Redesigning a nanobody against a Flavobacteriales lipoprotein

The target is a lipoprotein from Flavobacteriales: MKNLITAIAITTLVVSCSKKDAQSTANQSDSTKIVDSINAARTKINDSIKAKNSENNFKDFSGDHKFTYQSQNSSTKTGSVNFKKMGRDDYDVSGSIKSGEISVTIKGSAVVVSPKHLNFTGEITQSISSDNNGKPYTRKGTKTFMSKDGGKTWRLQDMVNGSGFVDYIDIHF

The starting nanobody, numbered sequentially along its chain, is: QVQLQESGGGLVQAGGSLRLSCAASGSVDSDDPMGWYRQAPGKQREFVAISLEDGTKYAGSVKGRFTISRDNAKNTVYLQMNSLEPEDTAVYYCNVNKPPGSYWGQGTQVTVSA

Predicted structure:
Amino acid sequence: MKNLITAIAITTLVVSCSKKDAQSTANQSDSTKIVDSINAARTKINDSIKAKNSENNFKDFSGDHKFTYQSQNSSTKTGSVNFKKMGRDDYDVSGSIKSGEISVTIKGSAVVVSPKHLNFTGEITQSISSDNNGKPYTRKGTKTFMSKDGGKTWRLQDMVNGSGFVDYIDIHF
Amino acid sequence: QVQLQESGGGLVQAGGSLRLSCAASGSVDSDDPMGWYRQAPGKQREFVAISLEDGTKYAGSVKGRFTISRDNAKNTVYLQMNSLEPEDTAVYYCNVNKPPGSYWGQGTQVTVSA
Repeated sequence: MKNLITAIAITTLVVSCSKKDAQSTANQSDSTKIVDSINAARTKINDSIKAKNSENNFKDFSGDHKFTYQSQNSSTKTGSVNFKKMGRDDYDVSGSIKSGEISVTIKGSAVVVSPKHLNFTGEITQSISSDNNGKPYTRKGTKTFMSKDGGKTWRLQDMVNGSGFVDYIDIHF
Repeated sequence: QVQLQESGGGLVQAGGSLRLSCAASGSVDSDDPMGWYRQAPGKQREFVAISLEDGTKYAGSVKGRFTISRDNAKNTVYLQMNSLEPEDTAVYYCNVNKPPGSYWGQGTQVTVSA
């Protein structure tokens, strides 16, 4: 027998099975243990990296926040928005305002990308009788919310509504 | 309080150009949206262009022909109108949005003759 691998392979001849199968089974069992050990170590490393990578770099948006809509010279309408943490500075977002004939909804995902910038991706839909000929108007895609007051108020930068007028959609802390 | 004064309107032939100015008096910050709207006789006031802190936006009917610009040191917004068409005939209004208020100028007439 020249080596252990040859002994496993040689079992293939007579009951090639017996020598090759026994040695092949032993080598495959040892190889499987090595692969399983490597995979277990990789999983542990990956879990540690995932935990480290989930730490926020910026403000924690987790939880419920005040969500407001205001058009020109009108009273502010108030609802709520929830941020569910999904990773480092990364959130699932859902919220609404319902106030009489006014409805605003927000649904999507967001990443905090600086001390004063939040990038939201999804849909913000408003149903306001004086906007968009009374039909729902949807802002879709990636939009920025920006804070000018140290993170107390975060304002949607896509301010122009379906009729071309400025609306304010804000998240408050 | 913010007061707005438009200027630069007038009569021009189709294909011509005009530059509108809107000077704001009072407290206006660089992140307060300033824009231009217009109203033709018998029509509702419509959006033309707006200067936001993070960029500009135009109505589809004027994109490529009109350019909004802003001089924050002078609290002034401009509308350069090129390749004017008779359909651009309207009273042009300046607007500033400074919550909780929105402020409008008195308007300046632009008339484009065929």

All structures and outcomes below are a structural model's predictions, plausible but untested by experiment.

The first step makes the swaps P33F in the nanobody's CDR1 loop and P100S in CDR3, and predicted affinity falls. P33 rests against target V166, while P100 only grazes target Q70 and N73. The variant cannot be placed reliably on the target. Phenylalanine may be too bulky, or losing two prolines may loosen the loops. The starting sequence remains the working design.

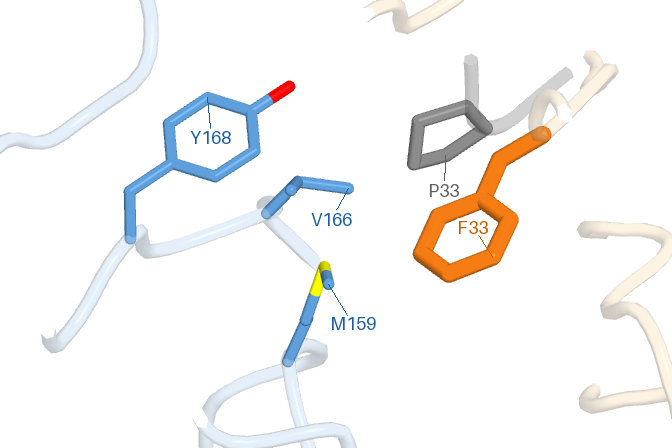
P33F is shown with the old side chain in gray, the new one in orange, and target M159, V166 and Y168 in blue. Only one of the repeated predictions is pictured each time, with dashes for its possible hydrogen bonds; the text goes by what most predictions agree on, which may be fewer bonds.

Pairing E53D in CDR2 with G101N in CDR3 leaves computed binding about level, so neither is kept. The shorter aspartate preserves the salt bridge to target K148. N101 finds no lasting partner where glycine brushed target N73, and binder N97 loses its backbone hydrogen bond to target Y168.

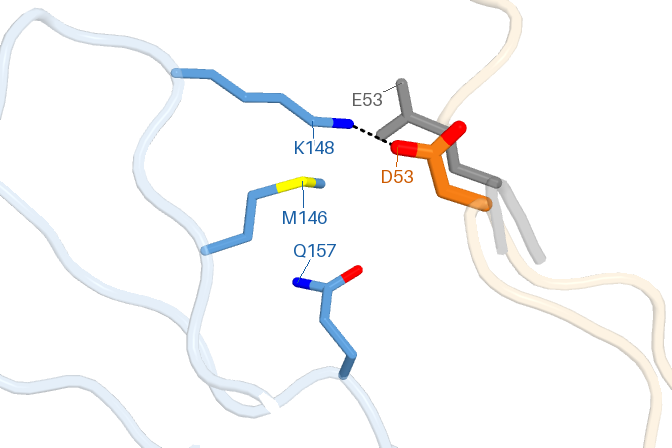
E53D is shown with target M146, K148 and Q157.

With I50D in CDR2 and S102T in CDR3, the modelled interface deteriorates sharply. In the working design, I50 lies against target V160, and S102 hydrogen-bonds to target Q72 and, through its backbone, N73. The variant has no dependable binding mode. Putting a charge against valine is probably costlier than adding a methyl group to serine.

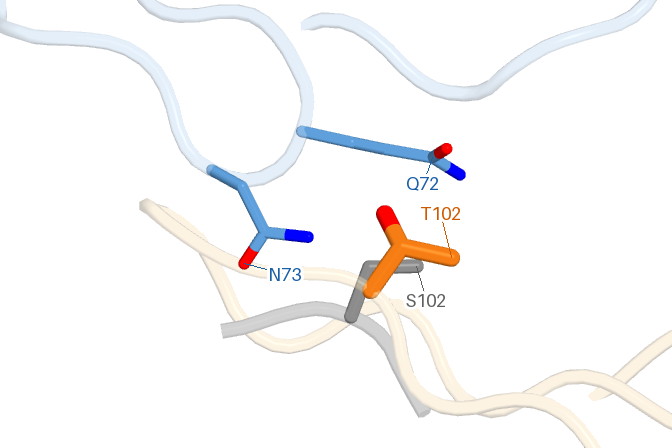
S102T is laid onto the earlier design's pose, beside target Q72 and N73.

Next come I50L and E53R, whose predicted effect is negative. The variant's placement is uncertain, but arginine would face target K148 with a like charge in place of a salt bridge. Leucine, though still hydrophobic, branches differently from isoleucine and may fit target V160 less well.

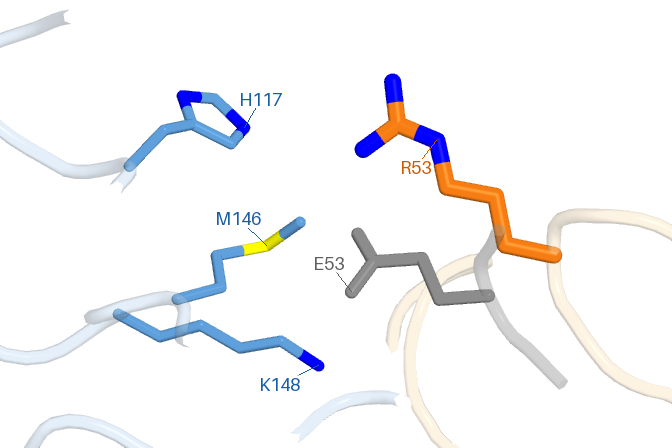
E53R appears with target H117, M146 and K148.

When E53D is combined with K57L, also in CDR2, computed binding goes down. No trustworthy pose emerges. Since D53 kept its salt bridge in the second step, suspicion falls on the loss of K57, which lies along target V160. Leucine offers hydrocarbon but lacks lysine's reach and polar tip.

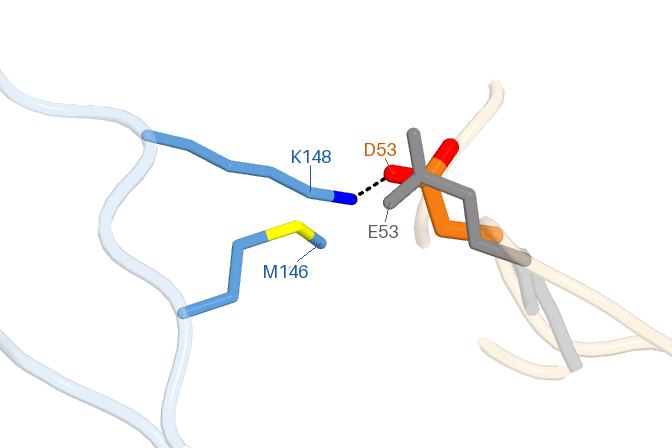
E53D is drawn beside target M146 and K148.

Swapping the same positions to rings, E53Y and K57H, makes predicted affinity fall steeply. Tyrosine cannot form the salt bridge to target K148, and histidine is a poor mimic of the flexible lysine beside target V160. Without a reliable pose, either remains a possible cause.

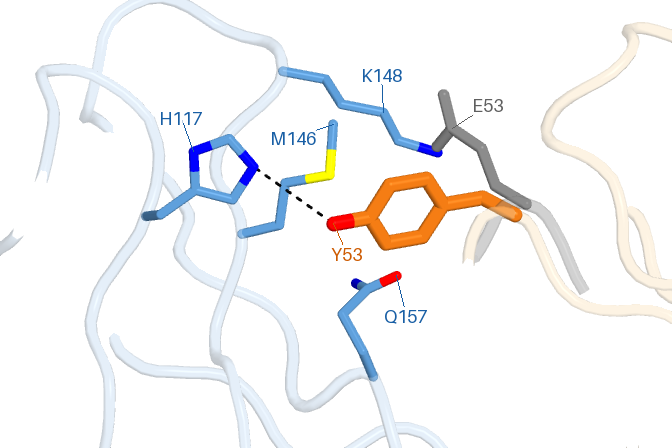
E53Y is shown among target H117, M146, K148 and Q157.

E53D with S102A has an essentially neutral predicted effect, and the working design stands. This time D53 loses the salt bridge and merely skims target M146. A102 still touches target Q72, but the hydrogen bonds to Q72 and N73 disappear. These polar contacts apparently contribute little to the starting design.

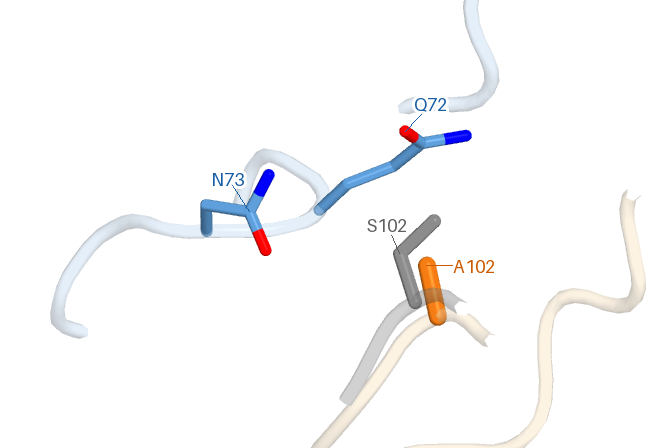
S102A is shown with target Q72 and N73.

After the CDR2 swaps D54Q and K57I, the modelled interface deteriorates. D54 has only a glancing contact with target Q157, whereas K57 sits against target V160. The new contacts cannot be established, but another setback involving position 57 suggests that its lysine matters.

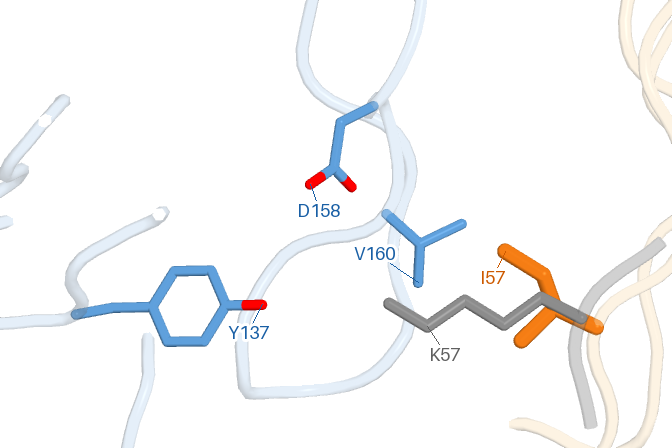
K57I appears with target Y137, D158 and V160.

For L52P in CDR2 and N97W in CDR3, the predicted effect is strongly negative. L52 scarcely reaches the target, but N97 touches target V166 and hydrogen-bonds to target Q72 and, by its backbone, Y168. The variant finds no convincing pose. Tryptophan may overcrowd that site, and proline may distort CDR2.

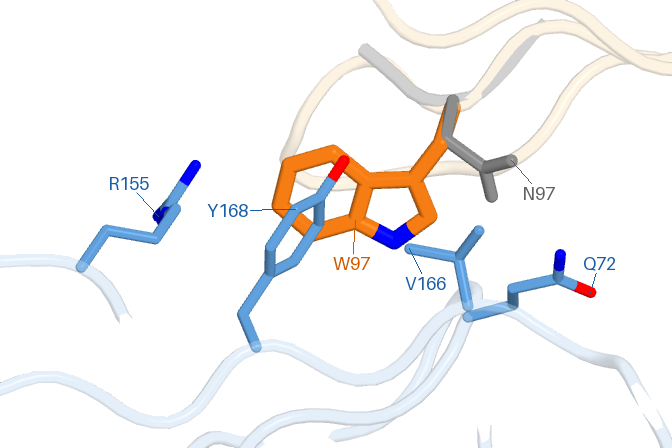
N97W is laid onto the earlier design's pose, with target Q72, R155, V166 and Y168.

The next step joins E53P to S102T, and predicted affinity rises greatly. P53 gives up the salt bridge and lightly brushes target Q157 and M159, while its neighbour L52 now settles against target V160. T102 stays against target Q72 without serine's hydrogen bonds. Proline may shape CDR2 for better packing, though the two swaps cannot be credited separately. Threonine's presence here also points to I50D as the trouble in the third step. This variant becomes the working design.

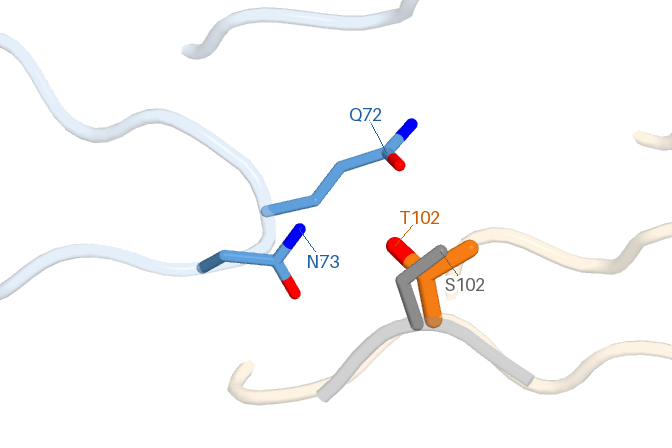
S102T is drawn with target Q72 and N73.

With L52Y and, in CDR3, P99F, the modelled interface improves. Y52 keeps the contact with target V160. F99 retains proline's contacts with target R155 and Y168 and also reaches target Q70, plausibly because a broad ring suits these flat side chains. Binder D54 now meets target Q157 and D158, despite sharing the latter's charge, and binder Y37 loses its packing against target G164. Either swap could supply the gain, and both are carried forward.

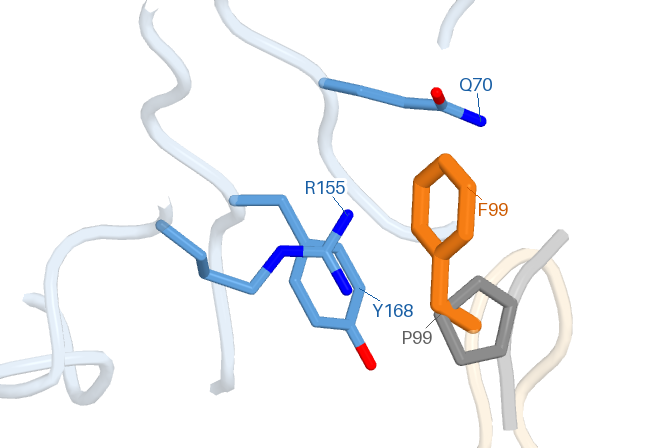
P99F is shown with target Q70, R155 and Y168.

Adding P33A and I50L sends computed binding far down. In the working design, P33 fits against target M159 and V166, and I50 against target V160. The variant cannot be positioned with confidence, which suggests that this hydrophobic patch needs particular shapes as well as nonpolar side chains.

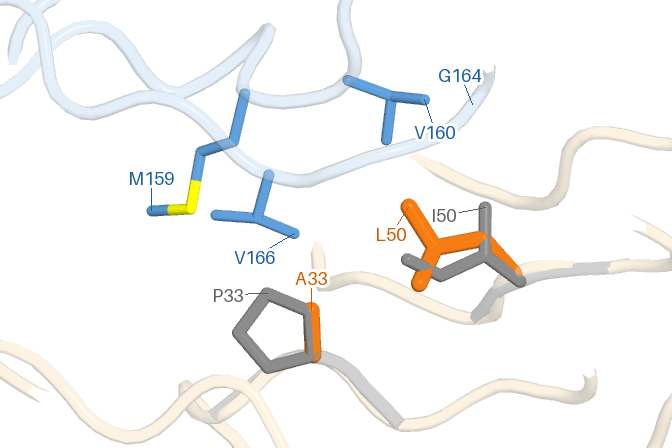
I50L and P33A are laid onto the earlier design's pose, with target M159, V160, G164 and V166.

D31W in CDR1 and K98Y in CDR3 together have a negative predicted effect. W31 trades a salt bridge with target K148 for contacts with target H117, T144 and M146. Y98, where lysine hardly touched target Y168, meets K148, as does binder D32. The nanobody shifts, making other new contacts but parting its P33, Y37 and Y52 from target V166, F165 and V160, respectively. The gains seem not to repay those losses.

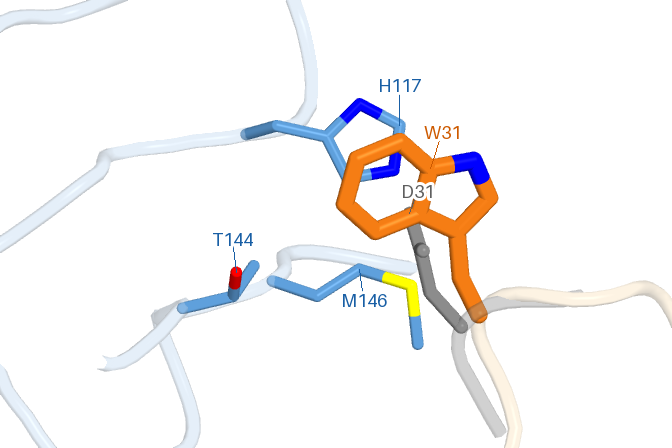
D31W is shown with target H117, T144 and M146, the old binder laid onto the new pose.

On making D31Y and Y52K, predicted affinity falls a long way. Y31 leans on target M146 and K148 without a salt bridge, and K52 still touches target V160. However, binder P33 separates from target V166 and binder P53 from target M159, so looser hydrophobic packing may be responsible.

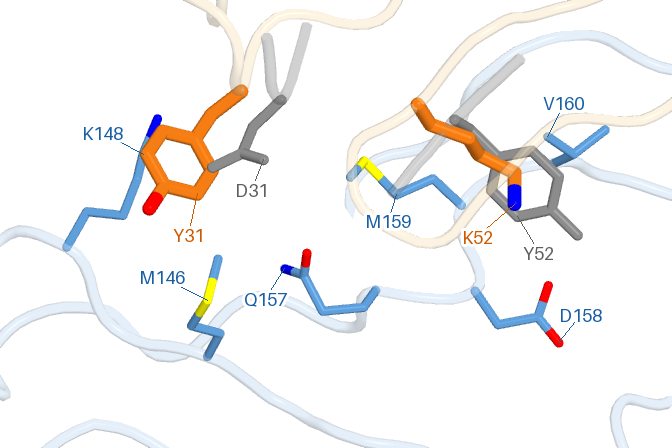
Y52K and D31Y appear with target M146, K148 and Q157 through V160.

When D31Y is paired with D54T instead, predicted affinity barely moves, and the working design is retained. Y31 touches target M146 alone. T54 removes the like-charge pairing with target D158 and hydrogen-bonds to the backbone of target Q157. Either this offsets the lost salt bridge, or D31Y costs little and Y52K caused most of the previous drop.

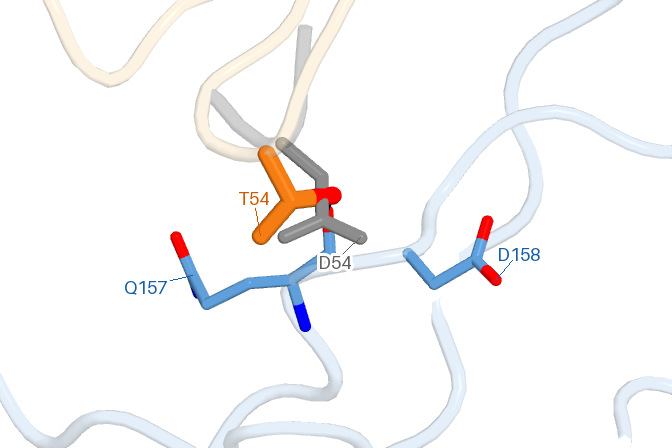
D54T is drawn beside target Q157 and D158.

With K98M and the reversal T102S, the modelled interface deteriorates badly. M98 is as marginal to target Y168 as lysine was. S102 both touches and hydrogen-bonds to target Q72, as T102 does in the current working design. Binder W104 loses contact with target F165, but the contacts at the swapped positions do not explain so large a drop.

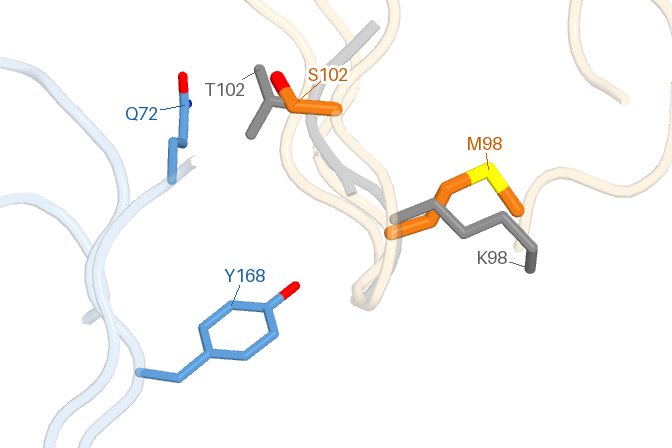
T102S and K98M are shown with target Q72 and Y168.

Combining D54S with T102G drives computed binding sharply down. S54 makes the same backbone hydrogen bond to target Q157 as T54 did, which makes glycine the likelier cause. Lacking a side chain, G102 nearly loses target Q72 and may leave CDR3 too flexible. Binder P53 also comes away from target M159.

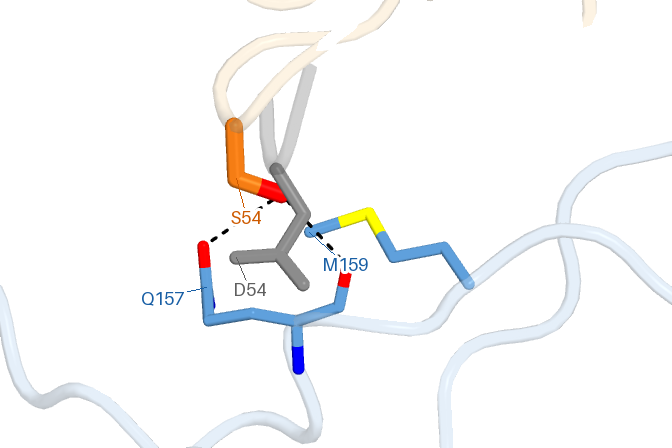
D54S is shown with target Q157 and M159, the old binder laid onto the new pose.

The best design overall carries L52Y, E53P, P99F and S102T, with a confidently modelled interface and predicted binding far above the start: QVQLQESGGGLVQAGGSLRLSCAASGSVDSDDPMGWYRQAPGKQREFVAISYPDGTKYAGSVKGRFTISRDNAKNTVYLQMNSLEPEDTAVYYCNVNKFPGTYWGQGTQVTVSA

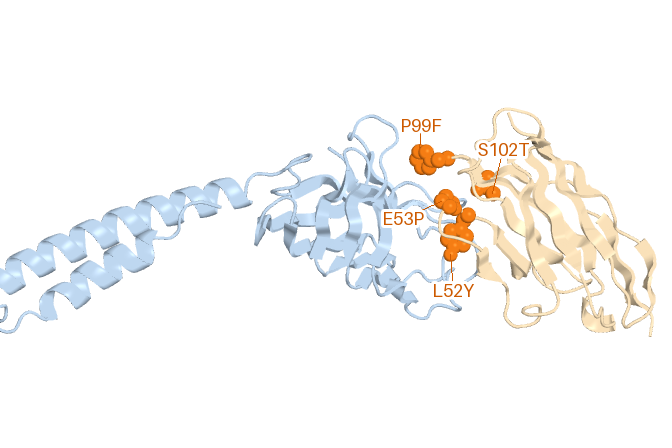
The final complex is shown with the target in pale blue, the binder in pale orange and the changed side chains as orange spheres.

The predictions favor a binder that closely covers the target's loop from M159 to V166. Binder P33 and P53 meet M159, binder I50, Y52 and K57 surround V160, and binder P33 and N97 cover V166. Framework residues Y37, F47 and W104 hold target G164 and F165. Position 57 appears to need length and a polar tip, since in the final design its lysine also hydrogen-bonds to target Y137 and the backbone of target N161. In CDR3, the favored combination is an aromatic ring at 99 against target Q70, R155 and Y168, with threonine at 102 against target Q72.

Packing seems to count for more than salt bridges to target K148, and binder positions 31 and 54 allow some variation. Although every swap was tested in a pair, the predictions argue against replacing P33, I50 or K57, putting proline or lysine at 52, crowding 97, or shrinking T102 in the final design. They also discourage bulky additions that win new contacts by drawing the nanobody off the target's hydrophobic loop.